Mutating a helical minibinder against a DUF309 protein

The target is a DUF309 domain-containing protein from the Cyanobacteriota/Melainabacteria group: MNEKERMEEFLTGVGQFNRREFFECHETLEHLWTNDRSPERELIQGIIQIAVGYYHYLRSNRVGALKLLTRGLARVKKFQDKTMRLNIRQFALDVESNIHSIETSQVDTFPPITIPIIEVLQD

The starting binder has 67 residues: PDFEEIYFKIYGIYVDLEEAIRRAGLDPEVVEELEEKLLAIYKKVMAIVRRARRRWERRHGRRRRRR

Computed backbone of the complex, before any changes:
């Protein structure tokens, strides 16, 4: 897979995330992640984990959501802004805010959260 | 069967095992070999699940599709 095809597949997965197609996002990015040997492999893995975390949240699995969101956030936070053309800082802040809202809610309630989009930068 | 749930349960187990390997305090060369083997096993398991899903869908069509 050349770099153009790699970036196209990555942005396809990001688009799926942004449309809340989290299962499809997992499938697309997993194909990329399992074959990637670059340092950005961990960023891809982090996005997959966050996507799976939100999938769990939407299915009322609080424990699974917190586990995957927290682990994915830790991976994403290792990367500088503009890595893979993403606004990483804002995404990380949004995910962190969602984790806090979920952690501070009552166990039998699910607070309304705004699942973030991953902004793709034009530069 | 809820194949999306099956996929994500298996993925969660992979995540847990990968974390356990990273935290074991093993030499970096051993960690790398273990992670390589774990990933290979994960890919094979997921391939089997994907084949099972395709076979199930052929027999039953898409009768549980949304609207």
């Amino acid at each position: 897979m050349n770099e153009k095809e790699r970036m196209e597949e990555f942005l396809t997965g990001v688009g799926q995330f942004n449309r809340r197609e989290f299962f499809e996002c997992h499938e697309t990015l997993e194909h990329l992640w399992t074959n990637d040997r670059s340092p950005e492999r961990e960023l891809i893995q982090g996005i997959i984990q966050i996507a799976v975390g939100y999938y769990h949240y939407l299915r009322s699995n609080r424990v699974g959501a917190l586990k995957l969101l927290t682990r994915g956030l830790a991976r994403v936070k290792k990367f500088q802004d503009k890595t893979m053309r993403l606004n990483i800082r804002q995404f990380a802040l949004d995910v962190e805010s969602n984790i806090h809202s979920i952690e501070t809610s009552q166990v039998d309630t699910f607070p309304p959260i705004t699942i973030p989009i991953i902004e793709v930068l034009q530069d | 069967p809820d194949f999306e749930e099956i996929y994500f349960k298996i993925y969660g187990i992979y995540v847990d095992l990968e974390e356990a390997i990273r935290r074991a305090g093993l030499d970096p060369e051993v960690v790398e070999e273990l992670e390589e083997k774990l990933l290979a096993i994960y890919k094979k398991v997921m391939a089997i699940v994907r084949r099972a899903r395709r076979r199930w869908e052929r027999r039953h069509g898409r009768r549980r599709r949304r609207r």

The target's helical site has a largely hydrophobic stretch (Phe23, Trp33, Ile48, Val52, Tyr55), an acidic flank (Glu27, Glu30) and a basic flank (Lys67, Arg71, Arg75). The binder's first helix meets the hydrophobic stretch and basic flank, while its second covers the acidic flank and target Trp33. All structures and binding outcomes here are computed, with no measurements behind them. Each variant is made from the running best, initially the starting design.

The first variant combines F8I, V15Y, L39Y and K43T. Binder Phe8 nestles among target Phe23, His26, Val52 and Tyr55; the others touch target Arg71, Trp33 and Thr34, respectively. With these mutations, the binder is predicted to rank far below the running best. No reliable pose emerges, so contacts cannot single out a cause.

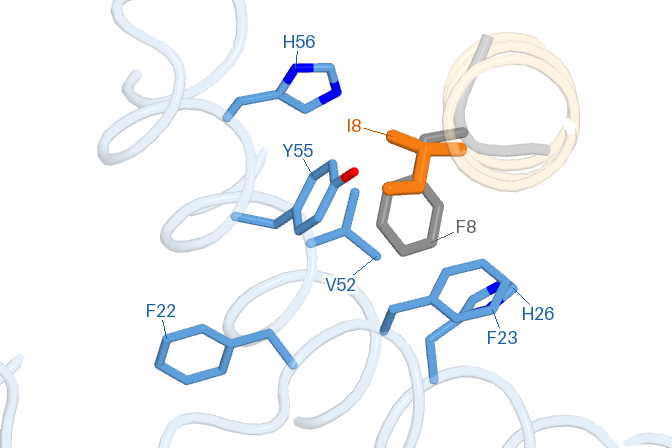
F8I beside target Phe23, His26, Val52 and Tyr55, with the old side chain gray, the new orange and target residues blue. The close-ups each come from a single predicted structure, whose polar contacts are dashed; the discussion ignores those that don't recur across predictions.

Next come Y7F, Y14F, V15L and D16E, where the tyrosines touch target Phe23 and Trp33 and the others face the basic flank. Relative to the running best, the predicted interaction is about the same. Both rings keep their partners, suggesting their hydroxyls are dispensable, while binder Glu16 bridges only to target Lys67.

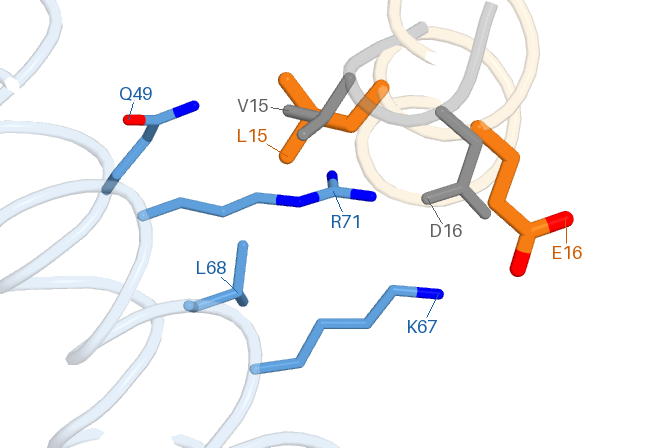
V15L and D16E near target Gln49, Lys67, Leu68 and Arg71.

E18F and E19Q replace one glutamate paired with target Arg75 and another grazing target Arg71. With both present, the binder's hold is expected to loosen greatly. The phenylalanine reaches target Trp33 and the glutamine hydrogen-bonds to Arg71, apparently poor compensation for losing two negative charges beside arginines.

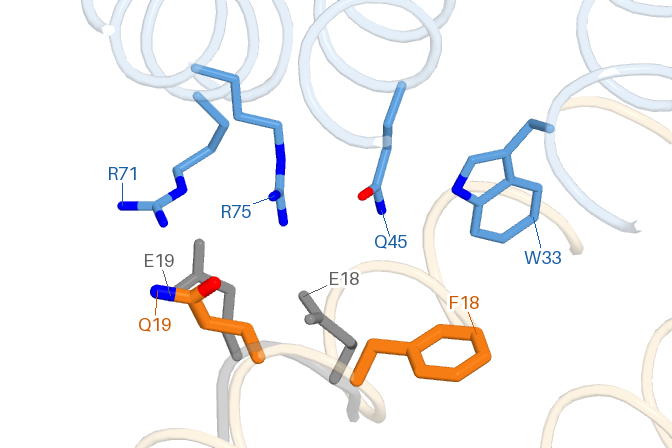
E18F and E19Q among target Trp33, Arg71 and Arg75.

E4Y, G12D, D16Q and R22Q follow. Binder Glu4 hydrogen-bonds to target Tyr55, Gly12 brushes target Lys67, Asp16 pairs with target Lys67 and Arg71, and Arg22 lies near target Arg75. The modeled complex suggests looser binding. Binder Asp12 gains a hydrogen bond to target His56, but losing the Tyr55 bond and both salt bridges probably outweighs it.

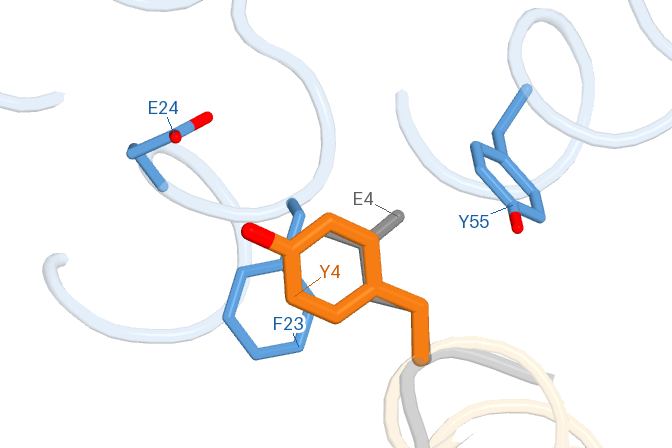
E4Y beside target Phe23, Glu24 and Tyr55.

V15A and K43M alter side chains resting against target Arg71 and Thr34. For this pair, predicted binding is steady. Methionine keeps the Thr34 contact and alanine only skims the target, so the valine's packing seems to contribute little.

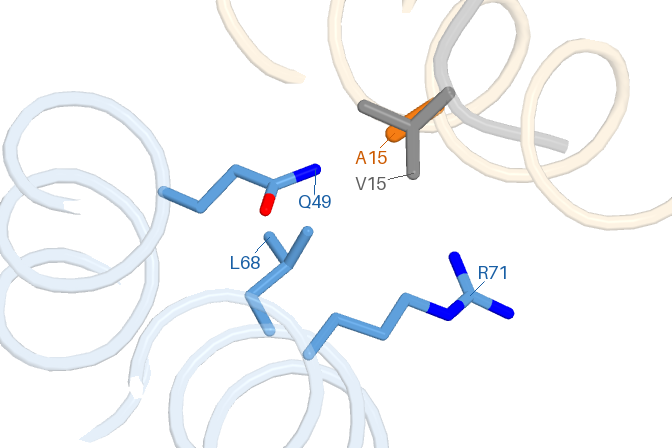
V15A near target Gln49, Leu68 and Arg71.

Y14W and L39W enlarge the two residues touching target Trp33. With them, the binder is predicted to fall far below the running best. Binder Trp39 spreads over target Glu30, Trp33 and Thr34, but binder Trp14 loses Trp33. There may be too little room for both indoles.

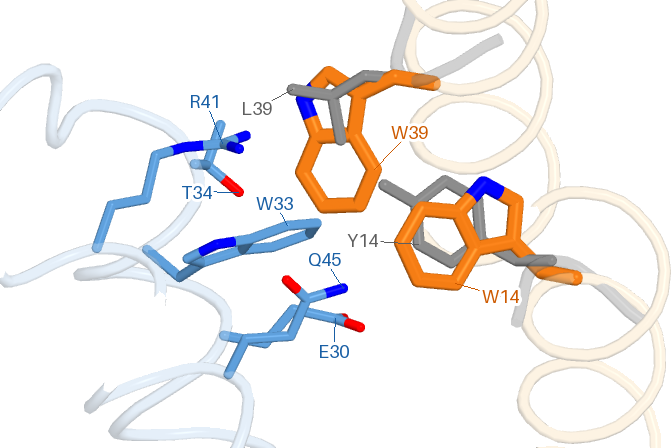
L39W and Y14W around target Glu30, Trp33, Thr34 and Gln45.

R22K swaps the positive residue near target Arg75, and L39A trims the leucine against target Trp33. Relative to the running best, the computed interaction is weaker. The lysine stays peripheral and the alanine has no lasting contact, making lost hydrophobic packing the likelier cause.

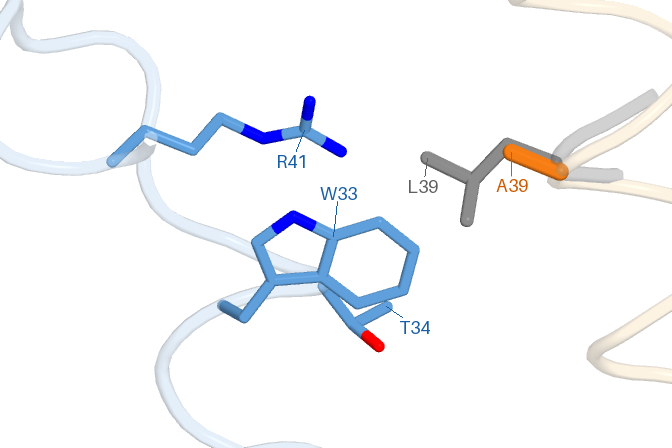
L39A near target Trp33, Thr34 and Arg41.

Y7H, Y11F, Y42F and R53D come together. Binder Tyr7 and, faintly, Arg53 touch target Phe23; Tyr11 lies against target Ile48, Gln49, Val52 and Leu68; Tyr42 hydrogen-bonds to target Glu30. With all four, the hold is expected to loosen. Binder His7 bonds to target Glu27, but the Glu30 bond disappears and binder Glu18 trades target Arg75 for Arg41. The rearrangement is too broad to blame on one mutation.

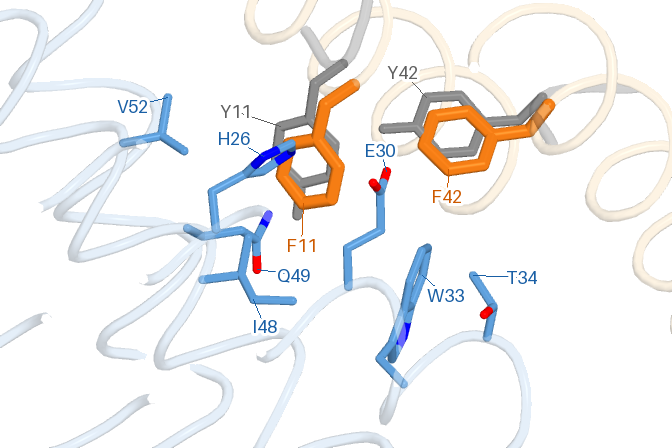
Y11F and Y42F among target His26, Glu30, Trp33 and Ile48.

E4R, E19Q, M46P and R50K replace the partner of target Tyr55, two marginal contacts, and the arginine bridging target Glu27 and Glu30. The model suggests looser binding. Binder Arg4 pairs with target Glu24, but binder Lys50 keeps neither bridge. That loss could matter, as could a proline within the second helix.

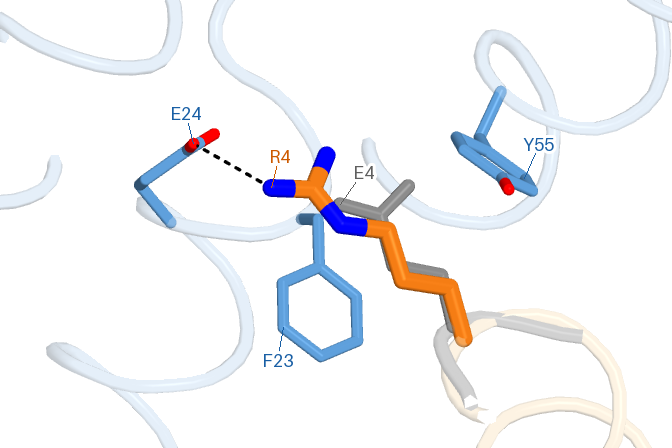
E4R beside target Phe23, Glu24 and Tyr55.

D2K, E19G, K43V and M46K change residues that respectively pair with target Arg59, graze Arg71, touch Thr34 and graze Glu30. For this set, predicted binding is lower. Binder Lys46 bridges to the acidic flank, perhaps not enough to offset the lost Arg59 pairing and a glycine in the first helix.

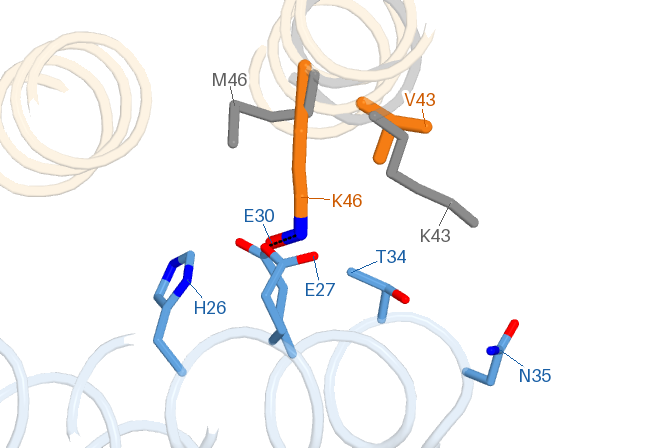
M46K and K43V near target Glu27, Glu30 and Thr34.

Y7I and E18Q replace the ring on target Phe23 and the carboxylate paired with target Arg75. With these, the binder is predicted to rank above the running best, and both are carried forward. Isoleucine retains Phe23, while glutamine hydrogen-bonds to target Gln45 and Arg75. The added polar link may help, though the two effects cannot be separated.

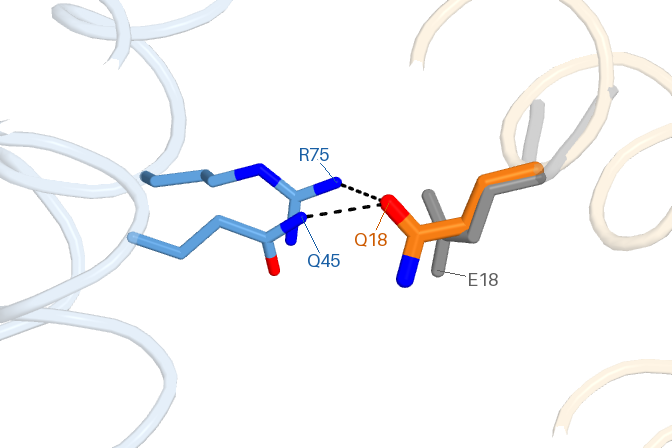
E18Q with target Gln45 and Arg75.

F8Q and E19R alter the ring between target Phe23 and Tyr55 and the glutamate skimming target Arg71. Relative to the new running best, the predicted interaction is much weaker. The binder finds no dependable pose. A polar amide in a hydrophobic pocket and an arginine facing another are both plausible liabilities.

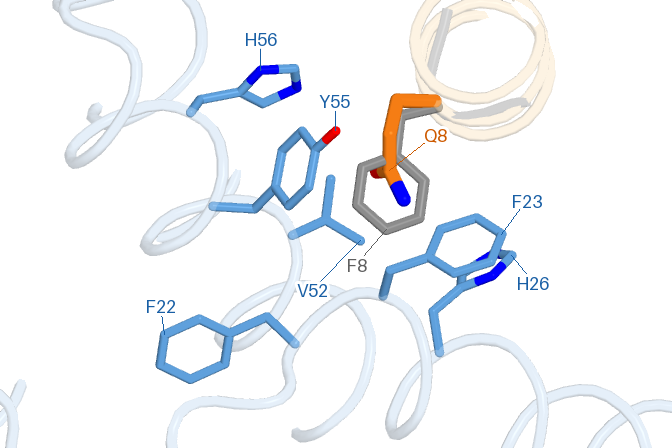
F8Q, laid onto the earlier design's pose, among target Phe23, His26, Val52 and Tyr55.

E4D shortens the glutamate bonded to target Tyr55, and F8H replaces that same pocket ring. With both present, the hold is expected to loosen sharply. Histidine keeps the pocket contacts and bonds to target His26, but aspartate loses Tyr55. Shorter reach and the cost of burying a polar ring may both contribute.

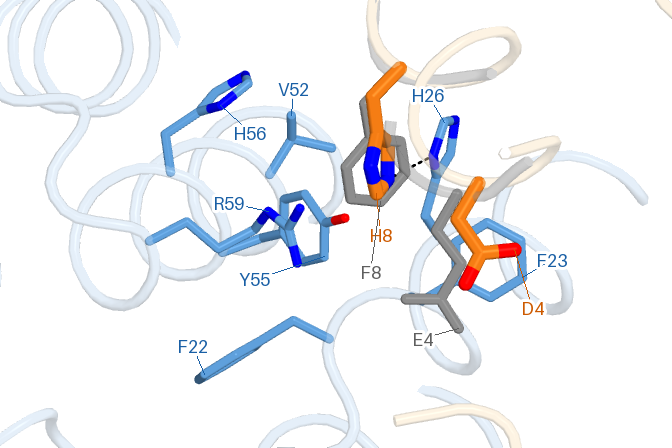
F8H and E4D near target Phe23, His26 and Tyr55.

I7M, F8L, V15L and R50Q change two contacts with target Phe23, one with target Leu68 and Arg71, and the bridges to the acidic flank. The modeled complex points to looser binding. Binder Met7 and Leu8 keep their partners, Leu15 shifts to target Gln49, and Gln50 only hydrogen-bonds to target Glu27. The lost salt bridges are a reasonable suspect.

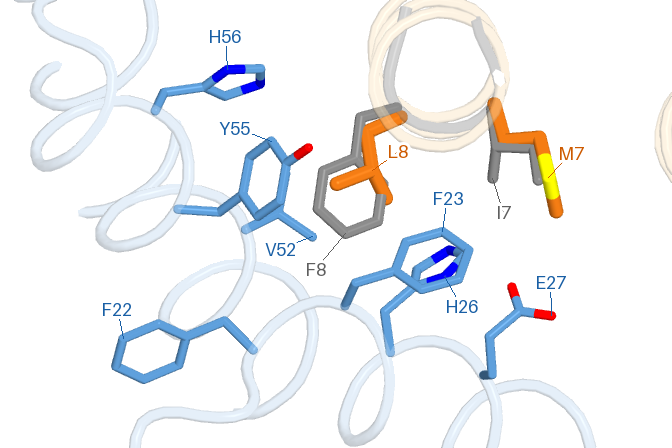
F8L and I7M beside target Phe23, His26, Val52 and Tyr55.

E4F and V15D replace the glutamate bonded to target Tyr55 and the valine against target Leu68 and Arg71. For this pair, predicted binding is higher, and it becomes the running best. Binder Phe4 touches only target Phe23, whereas Asp15 hydrogen-bonds to target Gln49 and bridges to Arg71. Complementing the basic flank is the likelier source of the gain.

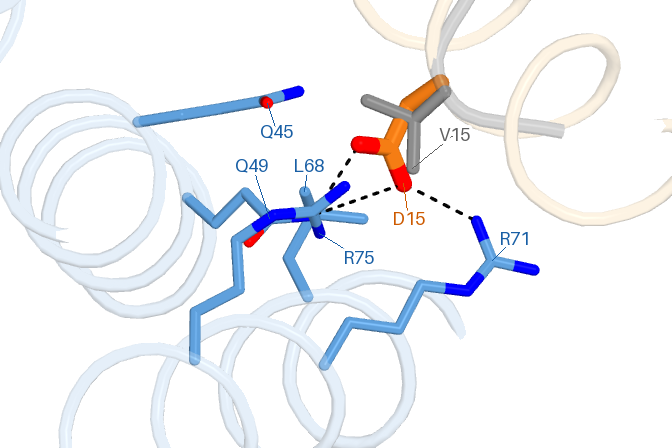
V15D among target Gln49, Leu68 and Arg71.

F4E, F8I, Y11F and Q18E follow. Binder Phe4 touches target Phe23, Phe8 fills the adjoining pocket, and Tyr11 and Gln18 both hydrogen-bond to target Gln45. With these mutations, the binder is predicted to outrank the running best, and all are kept. The restored glutamates regain target Tyr55 and the Arg75 salt bridge, isoleucine keeps the pocket contacts, and binder Phe11 meets target His26, Ile48 and Val52. Nonpolar packing flanked by acids seems to suit the site, and the first variant's collapse probably depended on what accompanied F8I.

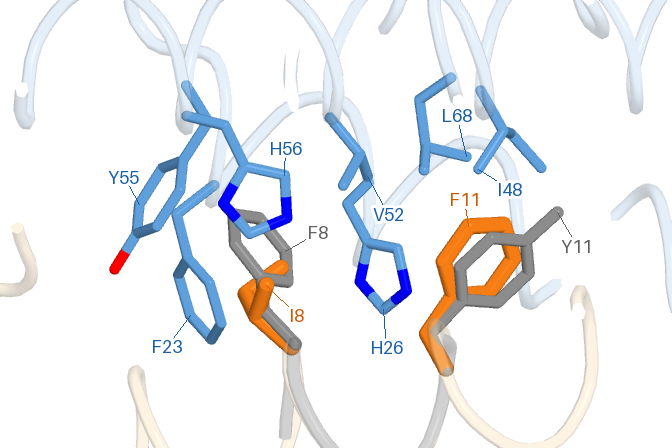
Y11F and F8I among target Phe23, His26, Ile48 and Val52.

E4R and E19S remove glutamates touching target Tyr55 and Arg71. Relative to the running best, the computed interaction is neither stronger nor weaker. The arginine pairs with target Glu24 and binder Glu5 picks up target Arg59, possibly balancing the lost Tyr55 bond.

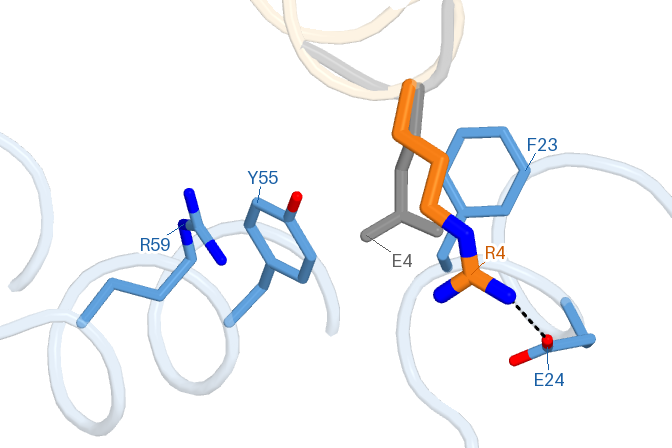
E4R near target Phe23, Glu24, Tyr55 and Arg59.

E4F and E18R replace the glutamates bonded to target Tyr55 and to target Gln45 and Arg75. With both present, the hold is expected to loosen greatly. Binder Arg18 finds target Glu42 but sits close to target Arg41 and Arg75. Since E4F appeared in an earlier gain, charge repulsion is the likelier cause.

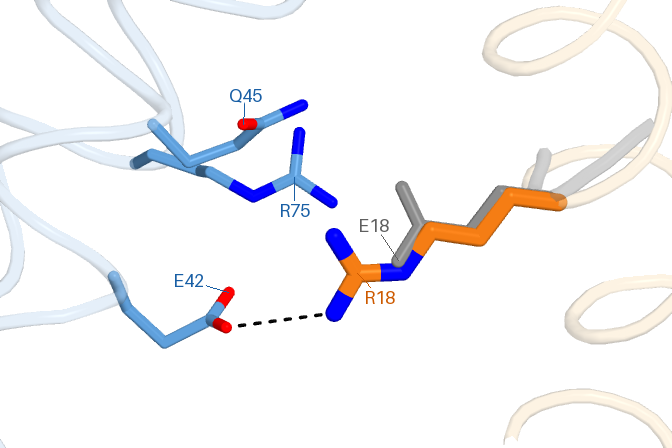
E18R with target Glu42, Gln45 and Arg75.

E4Q and R22E change the partner of target Tyr55 and the arginine near target Arg75 and Lys78. The model suggests essentially unchanged binding. Glutamine keeps only target Phe23 and the new glutamate hardly reaches Arg75, so any relief of repulsion may be small or offset.

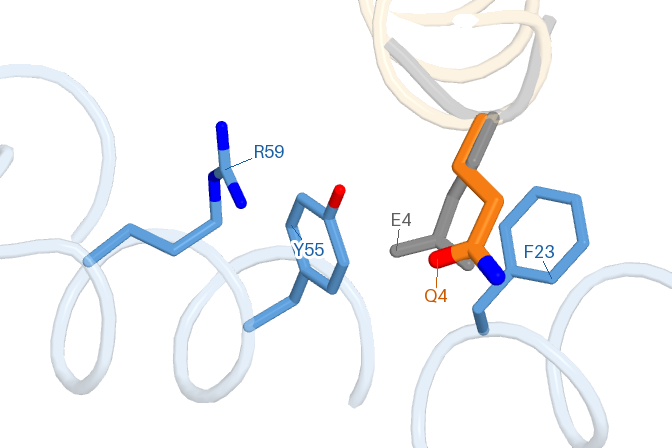
E4Q beside target Phe23, Tyr55 and Arg59.

The overall best carries Y7I, F8I, Y11F and V15D, has a confidently modeled interface, and is predicted to bind far better than the start: PDFEEIIIKIFGIYDDLEEAIRRAGLDPEVVEELEEKLLAIYKKVMAIVRRARRRWERRHGRRRRRR

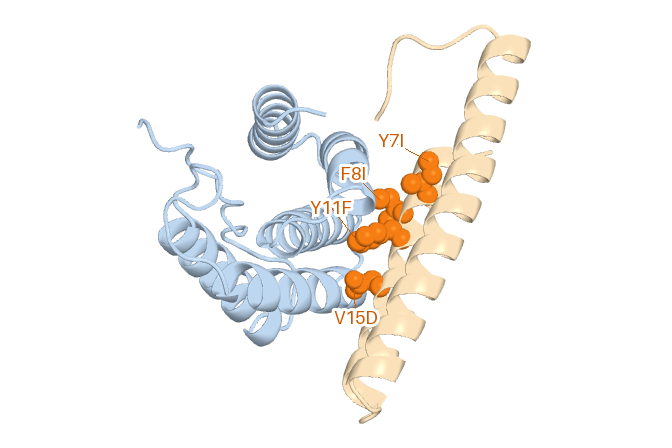
The final complex, with the target pale blue, the binder pale orange and side chains that differ from the start as orange spheres.

The predictions favor a hydrophobic center with charge-matched edges, although mutations always came in groups and individual roles are inferred. The center has binder Ile7 and Ile8 around target Phe23, Phe11 against target Ile48 and Val52, and Tyr14 and Leu39 on target Trp33. Toward the basic flank, the favored design presents Asp15, Asp16 and Glu18, with glutamine also workable at 18. Toward the acidic flank it keeps Arg50 and the Tyr42 hydroxyl. Binder positions 4, 19 and 22 look more forgiving. The predictions argue against polar residues at binder position 8, phenylalanine or arginine at 18, paired tryptophans at 14 and 39, alanine at 39, and giving up the salt bridges at 50.